The target is a PIN domain-containing protein from Pleurocapsales.

Target sequence: MKYLLDTHSLLWAVFEPDKLSTKAQKIISDQNNIICVSLISLWEISIKQNIGRLDIPKGFFEVVREGGFEMLSLTIPQIQQYRTLPLHHRDPFDRILVVQARQQKLILITRDSEISKYDVKIVKA

Starting minibinder sequence: MSEEEQKKRLKRYFILDLIAFYFGYRRYKKNNLSEEDLVIIGKQELEEFLKKNGGIDREIVEEAFYDALKLLRRFVKLFEEEER

A model of the two together, with the target as the first chain:
């Protein structure tokens, strides 16, 4: 199965896996699964560090890059599809993740209940 | 699945397990786990994995583990330098 971590689920998976649901933790650690991380989540993290809203250990990006995740880049079709996404959720980072999950048929790991309003498969983080 | 993809997914398993142990230890003991103890604990995790997953080539599992351990040691070094 192929899964996409949202930004918070990524941070929990790396630093605080006991905050993830038992199901999400088993999915992320299972070597039979592909676990995707979007560069959009890394960008969100970098923005939050810049504005003082998140304190992340040095070396985090190296762990993500080298830690056996499948990295997703943002594509022009995804940017174009973002425009047509209904406004159930206002966070642009989460909205892009929804577009990526739909286009690539990924199951999104998230705790945000508003995401369930989109046509996307979810596992509660 | 190619050997390269299999090693990548095994590396993810080991690095996440080891980082969780490292930060769990820090949170509980209020102290950094020594590099020597990280290696000892990691090798125990490797052997437990090999016992449960005998269908996977041992060399592939070991390569993924030692790649994860190398990444962990680099991460821990940077993290602890940052905290000074």

The structures and outcomes we will see are a model's predictions, plausible but untested by experiment.

## Variant 1

We begin with three binder swaps: K to Y at position 8, R to T at 12, and A to V at 20. The predicted hold on the target is far weaker. In the starting design, R12 hydrogen-bonds to the target backbone at I28, D30 and N33, while lying against I35, G68 and F69. Binder K8 forms a salt bridge with target E70, and binder A20 meets target P17. The variant cannot be placed reliably. Threonine seems too short to replace arginine's network, though we cannot blame one swap alone.

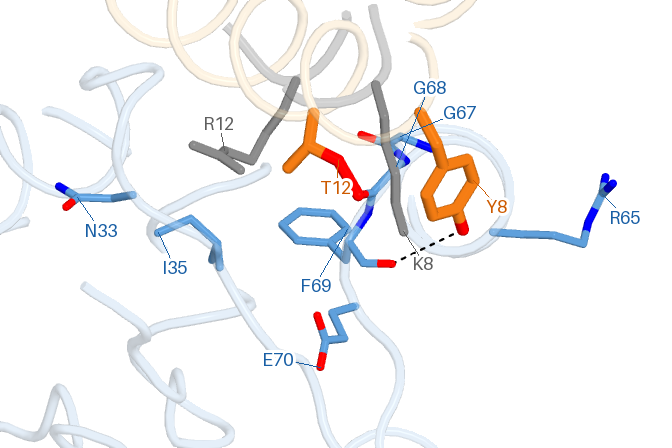
R to T at 12 and K to Y at 8 near target N33, G68 and E70, with old side chains gray, new ones orange and target residues blue. In every panel, a dashed line is a polar contact in that particular model; the text counts only contacts that most of the models share.

## Variant 2

When I to E at position 19 enters the parent sequence, our best design so far, predicted binding is essentially unchanged. Isoleucine touches target V14 and V63, whereas glutamate keeps only V14, perhaps through its carbon stem. Binder L16 also shifts toward target I28 and S29. With no clear gain, I19 stays.

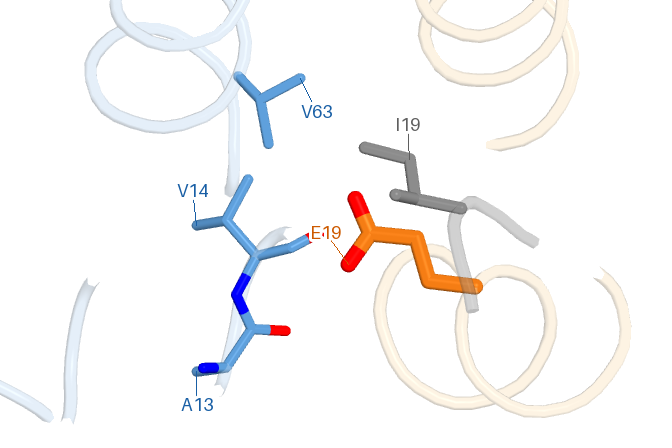
I to E at 19, with target A13, V14 and V63.

## Variant 3

After L to I at position 16, F to V at 49, and F to N at 75, expected binding falls sharply. In the parent sequence, L16 contacts target V14 and F69, F49 grazes target Q31, and F75 nestles among target F15, P57, G59 and V63. No dependable complex emerges. A small polar asparagine probably suits that last, greasy patch poorly, but its effect is not isolated.

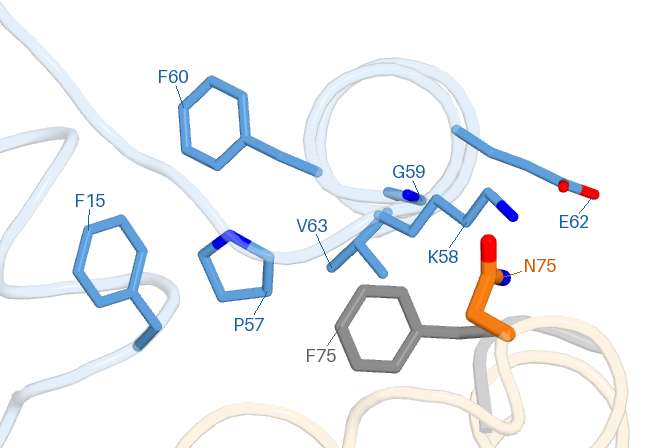
F to N at 75, with target F15, P57, G59 and V63.

## Variant 4

Combining L to E at position 10, R to F at 12, and F to Q at 75 seems highly unfavorable to predicted binding. Again the model finds no convincing placement. Binder L10 normally leans on target Q31, phenylalanine cannot supply R12's side-chain hydrogen bonds, and glutamine lacks F75's ring. Any of these losses could matter.

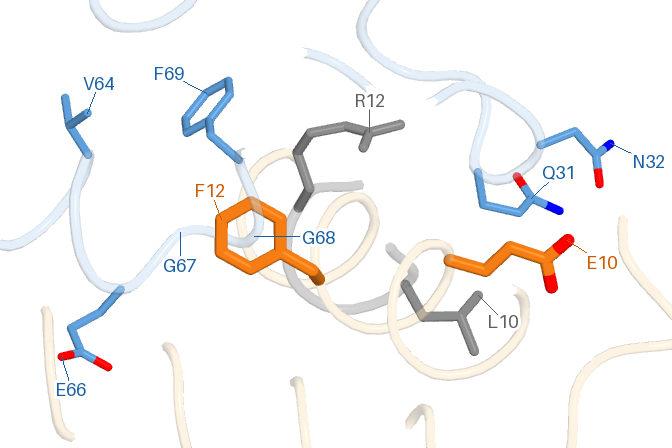
R to F at 12 and L to E at 10, overlaid on the earlier pose near target Q31, G68 and F69.

## Variant 5

By the model's reckoning, L to Y at position 16 makes a far weaker binder. Leucine sits against target V14 and F69, while tyrosine instead meets target A13, P17, I28 and S29. Binder I19 and L71 also lose touch with target V63. This single swap suggests that the ring is too bulky for leucine's niche.

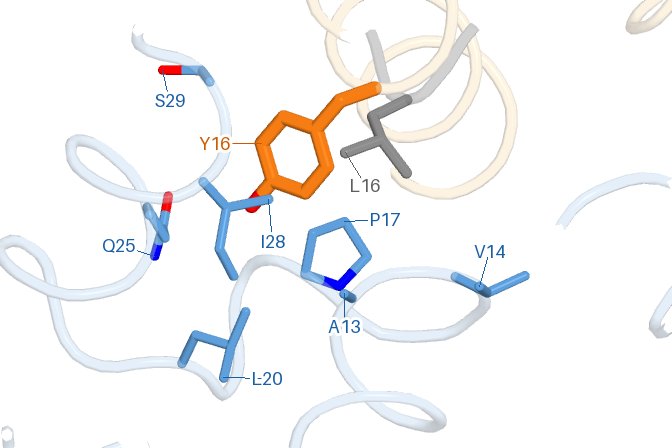
L to Y at 16, with target A13, V14, P17, I28 and S29.

## Variant 6

With L to K at position 78, the binder's modelled hold is stronger. Leucine rests against target K58, whereas lysine forms a salt bridge with target E62. Pairing opposite charges apparently serves this spot better than a nonpolar contact does. K78 joins the parent sequence.

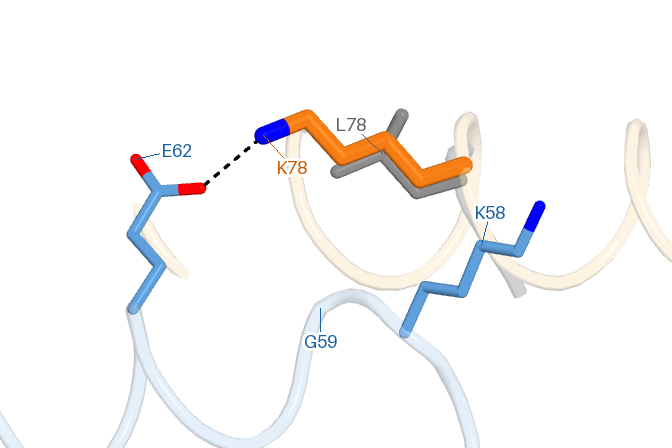
L to K at 78, with target K58, G59 and E62.

## Variant 7

When we introduce A to G at position 20 and F to L at 75, computed binding is about the same. Glycine only brushes target P17, and leucine keeps target G59 and V63 but loses P57. Binder F23 picks up that proline, possibly compensating. A smaller hydrophobic residue at 75 looks tolerable here, but neither swap is kept.

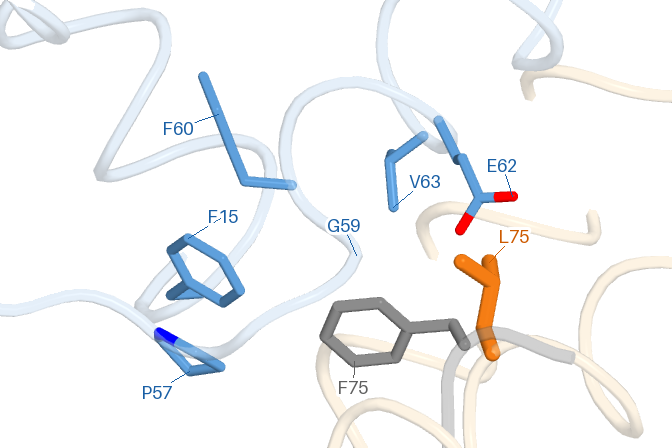
F to L at 75, with target P57, G59 and V63.

## Variant 8

Following F to L at position 23, D to E at 37, and K to L at 78, predicted binding is reduced. Position 23 still touches target F15, and 37 has no lasting target contact either way. Leucine at 78 trades the bridge to target E62 for contact with G59. That reverses our earlier gain, making it the likeliest cause.

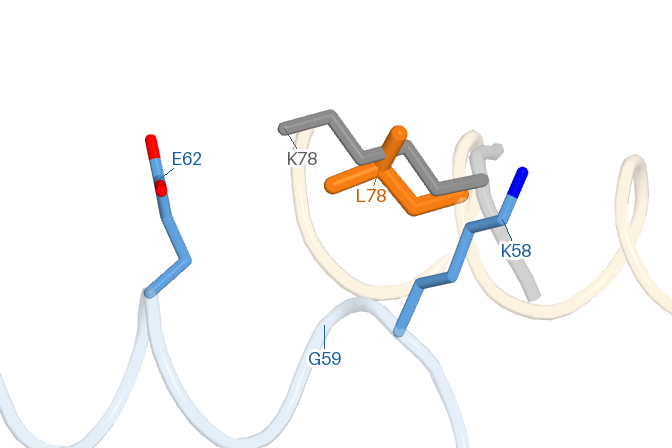
K to L at 78, with target K58, G59 and E62.

## Variant 9

Together, Q to L at position 6 and Y to K at 13 appear to favor binding in the model. Leucine reaches target Q31, where the old glutamine has no stable contact, while lysine only skims target S29, which tyrosine rests against. The new leucine contact may help, though the credit cannot be divided. Both swaps carry forward.

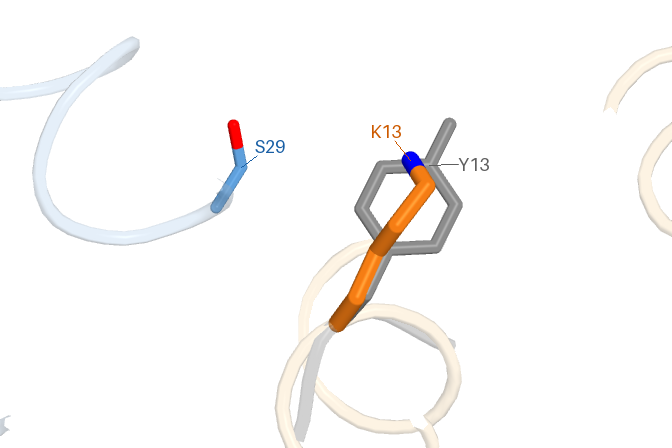
Y to K at 13, beside target S29.

## Variant 10

The model judges R to L at position 9 with R to D at 12 to give a much weaker binder. In the parent sequence, R9 hydrogen-bonds to the backbone of target Q31 and N32, next to R12's network. The variant has no trustworthy bound arrangement. Neither new side chain can donate hydrogen bonds to backbone carbonyls, which plausibly matters here.

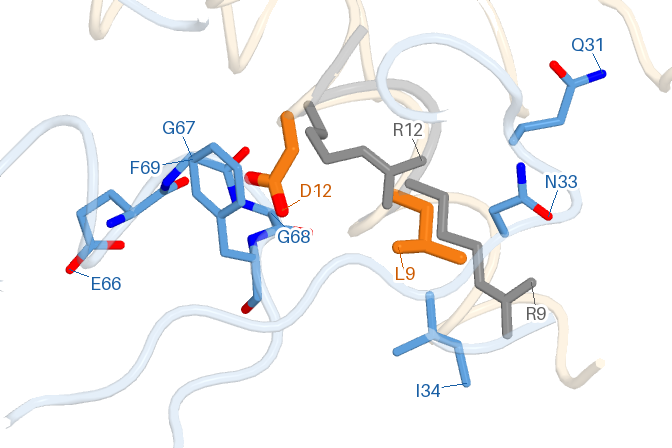
R to D at 12 and R to L at 9, overlaid on the earlier pose near target Q31, N33 and F69.

## Variant 11

With L to R at position 16, F to L at 75, and F to R at 79, the predicted grip is far weaker. Binder R16 gives up target V14 and bonds to the backbone of target I28 and G68. Binder L75 leaves the hydrophobic patch for target E62, although position 79 retains target P57. The whole binder shifts. Since L75 is tolerated in variant 7, the arginines are the stronger suspects.

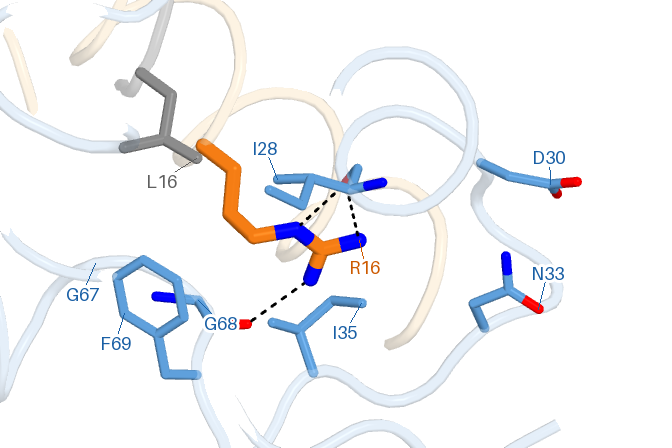
L to R at 16, with target I28, I35, G68 and F69.

## Variant 12

When L to Q at position 6 and R to N at 12 are introduced, modelled binding is greatly weakened. Position 6 lets go of target Q31. Asparagine stays against target G68 and F69 and bonds to the G67 backbone, but the bonds to target I28, D30 and N33 disappear. Polarity without arginine's reach seems insufficient, though both swaps may contribute.

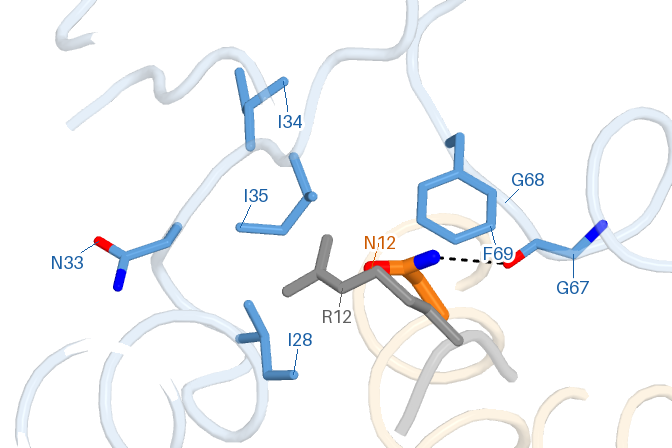
R to N at 12, with target I28, N33, G67 and F69.

## Variant 13

After R to N at position 9, D to G at 17, and E to G at 82, expected binding improves. Asparagine bonds to the backbone of target Q31 and N33, in place of Q31 and N32. Binder M1 now meets target N32, and binder F49 and I56 settle against target Q31. Position 17 remains without steady contact, and 82 loses its hydrogen bond to target K58. Perhaps the shorter residue at 9 lets the target loop fit more snugly, but no variant tests it alone. All three swaps enter the parent sequence.

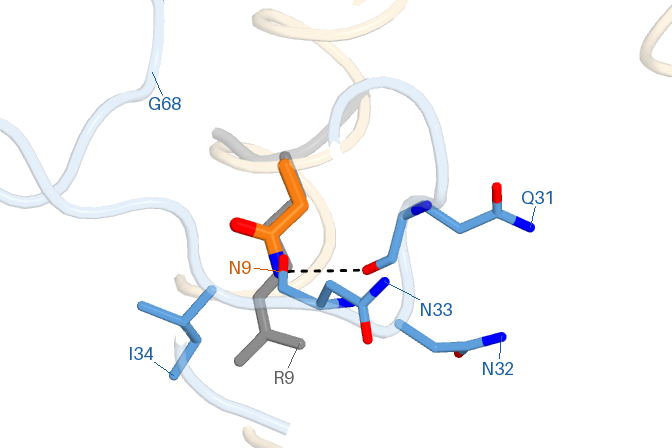
R to N at 9, with target Q31, N32 and N33.

## Variant 14

The combination of E to K at position 5, F to S at 49, and F to N at 79 looks very unfavorable to computed binding. Position 5 loosens from target I34, and binder positions 49 and 56 both lose target Q31. Binder N79 keeps target P57 and adds a bond to the K58 backbone. The lost contacts may outweigh that addition.

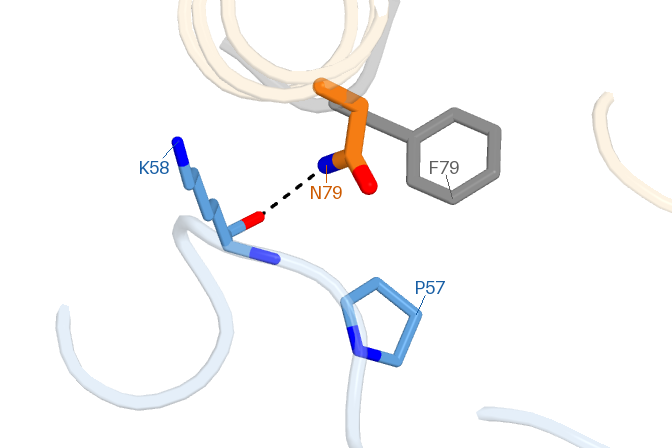
F to N at 79, with target P57 and K58.

## Variant 15

By the model's estimate, I to P at position 15, K to Q at 78, and G to A at 82 yield a far weaker binder. Proline loses isoleucine's contact with target G67 and may distort the first helix, where binder K8 and K11 release target E70 and E66. Glutamine reduces the salt bridge with target E62 to a hydrogen bond. Alanine's contact with target K58 evidently cannot compensate.

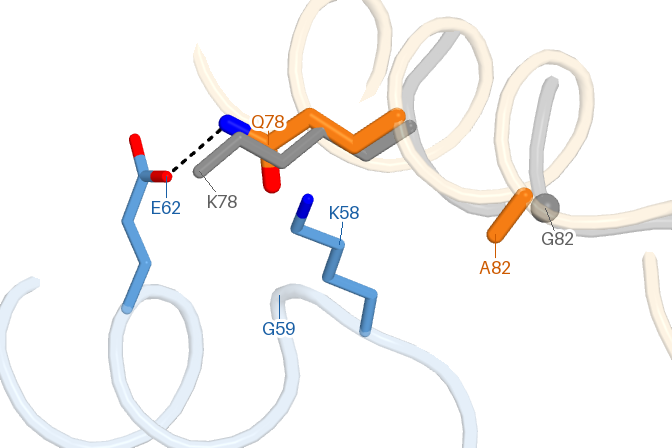
K to Q at 78 and G to A at 82, with target K58, G59 and E62.

## Variant 16

With E to A at position 4, the predicted hold is essentially unchanged. Neither side chain steadily engages the target, and binder I56 slips off target Q31 at little apparent cost. We keep the parent sequence.

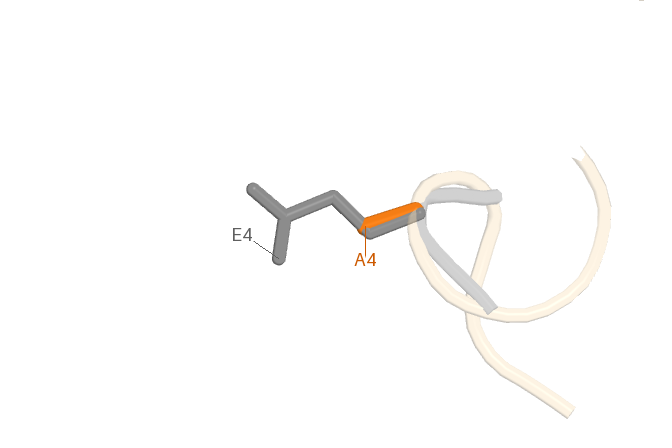
E to A at 4, with no target residue close enough to draw.

## What the target wants

The best design is variant 13, predicted to bind far better than the start. It carries L6, N9, K13, G17, K78 and G82.

Final sequence: MSEEELKKNLKRKFILGLIAFYFGYRRYKKNNLSEEDLVIIGKQELEEFLKKNGGIDREIVEEAFYDALKLLRRFVKKFEEGER

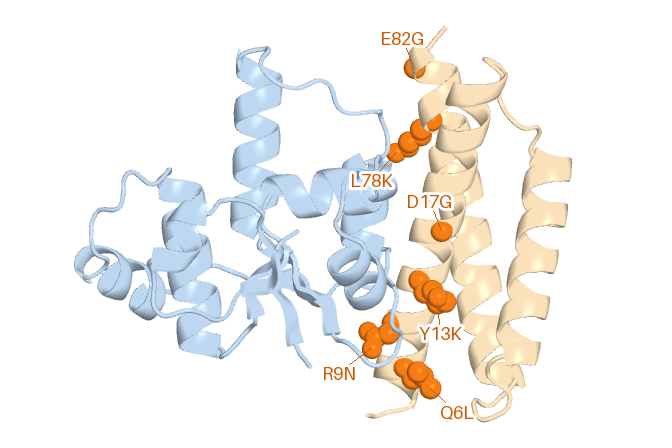
The final complex, with the target pale blue, the binder pale orange, and side chains that differ from the start as orange spheres.

The predictions favor an interface carried by the binder's first and third helices. On the first, they favor arginine at 12, long enough to reach the backbone of target I28, D30 and N33, and leucine at 16, against target V14 and F69. Binder L6, N9, L10 and F49 surround target Q31, while binder K8 pairs with target E70. On the third helix, they favor a hydrophobic residue at 75 facing target G59 and V63, and lysine at 78 opposite target E62, the only gain traced to a single swap.

The clearest thing to avoid is tyrosine at 16. Replacing R12, making 49, 75 or 79 polar, and putting arginine at 16 or proline at 15 all accompany large predicted losses too, although only in combination with other swaps. Positions 4 and 19 each tolerate the one swap tried.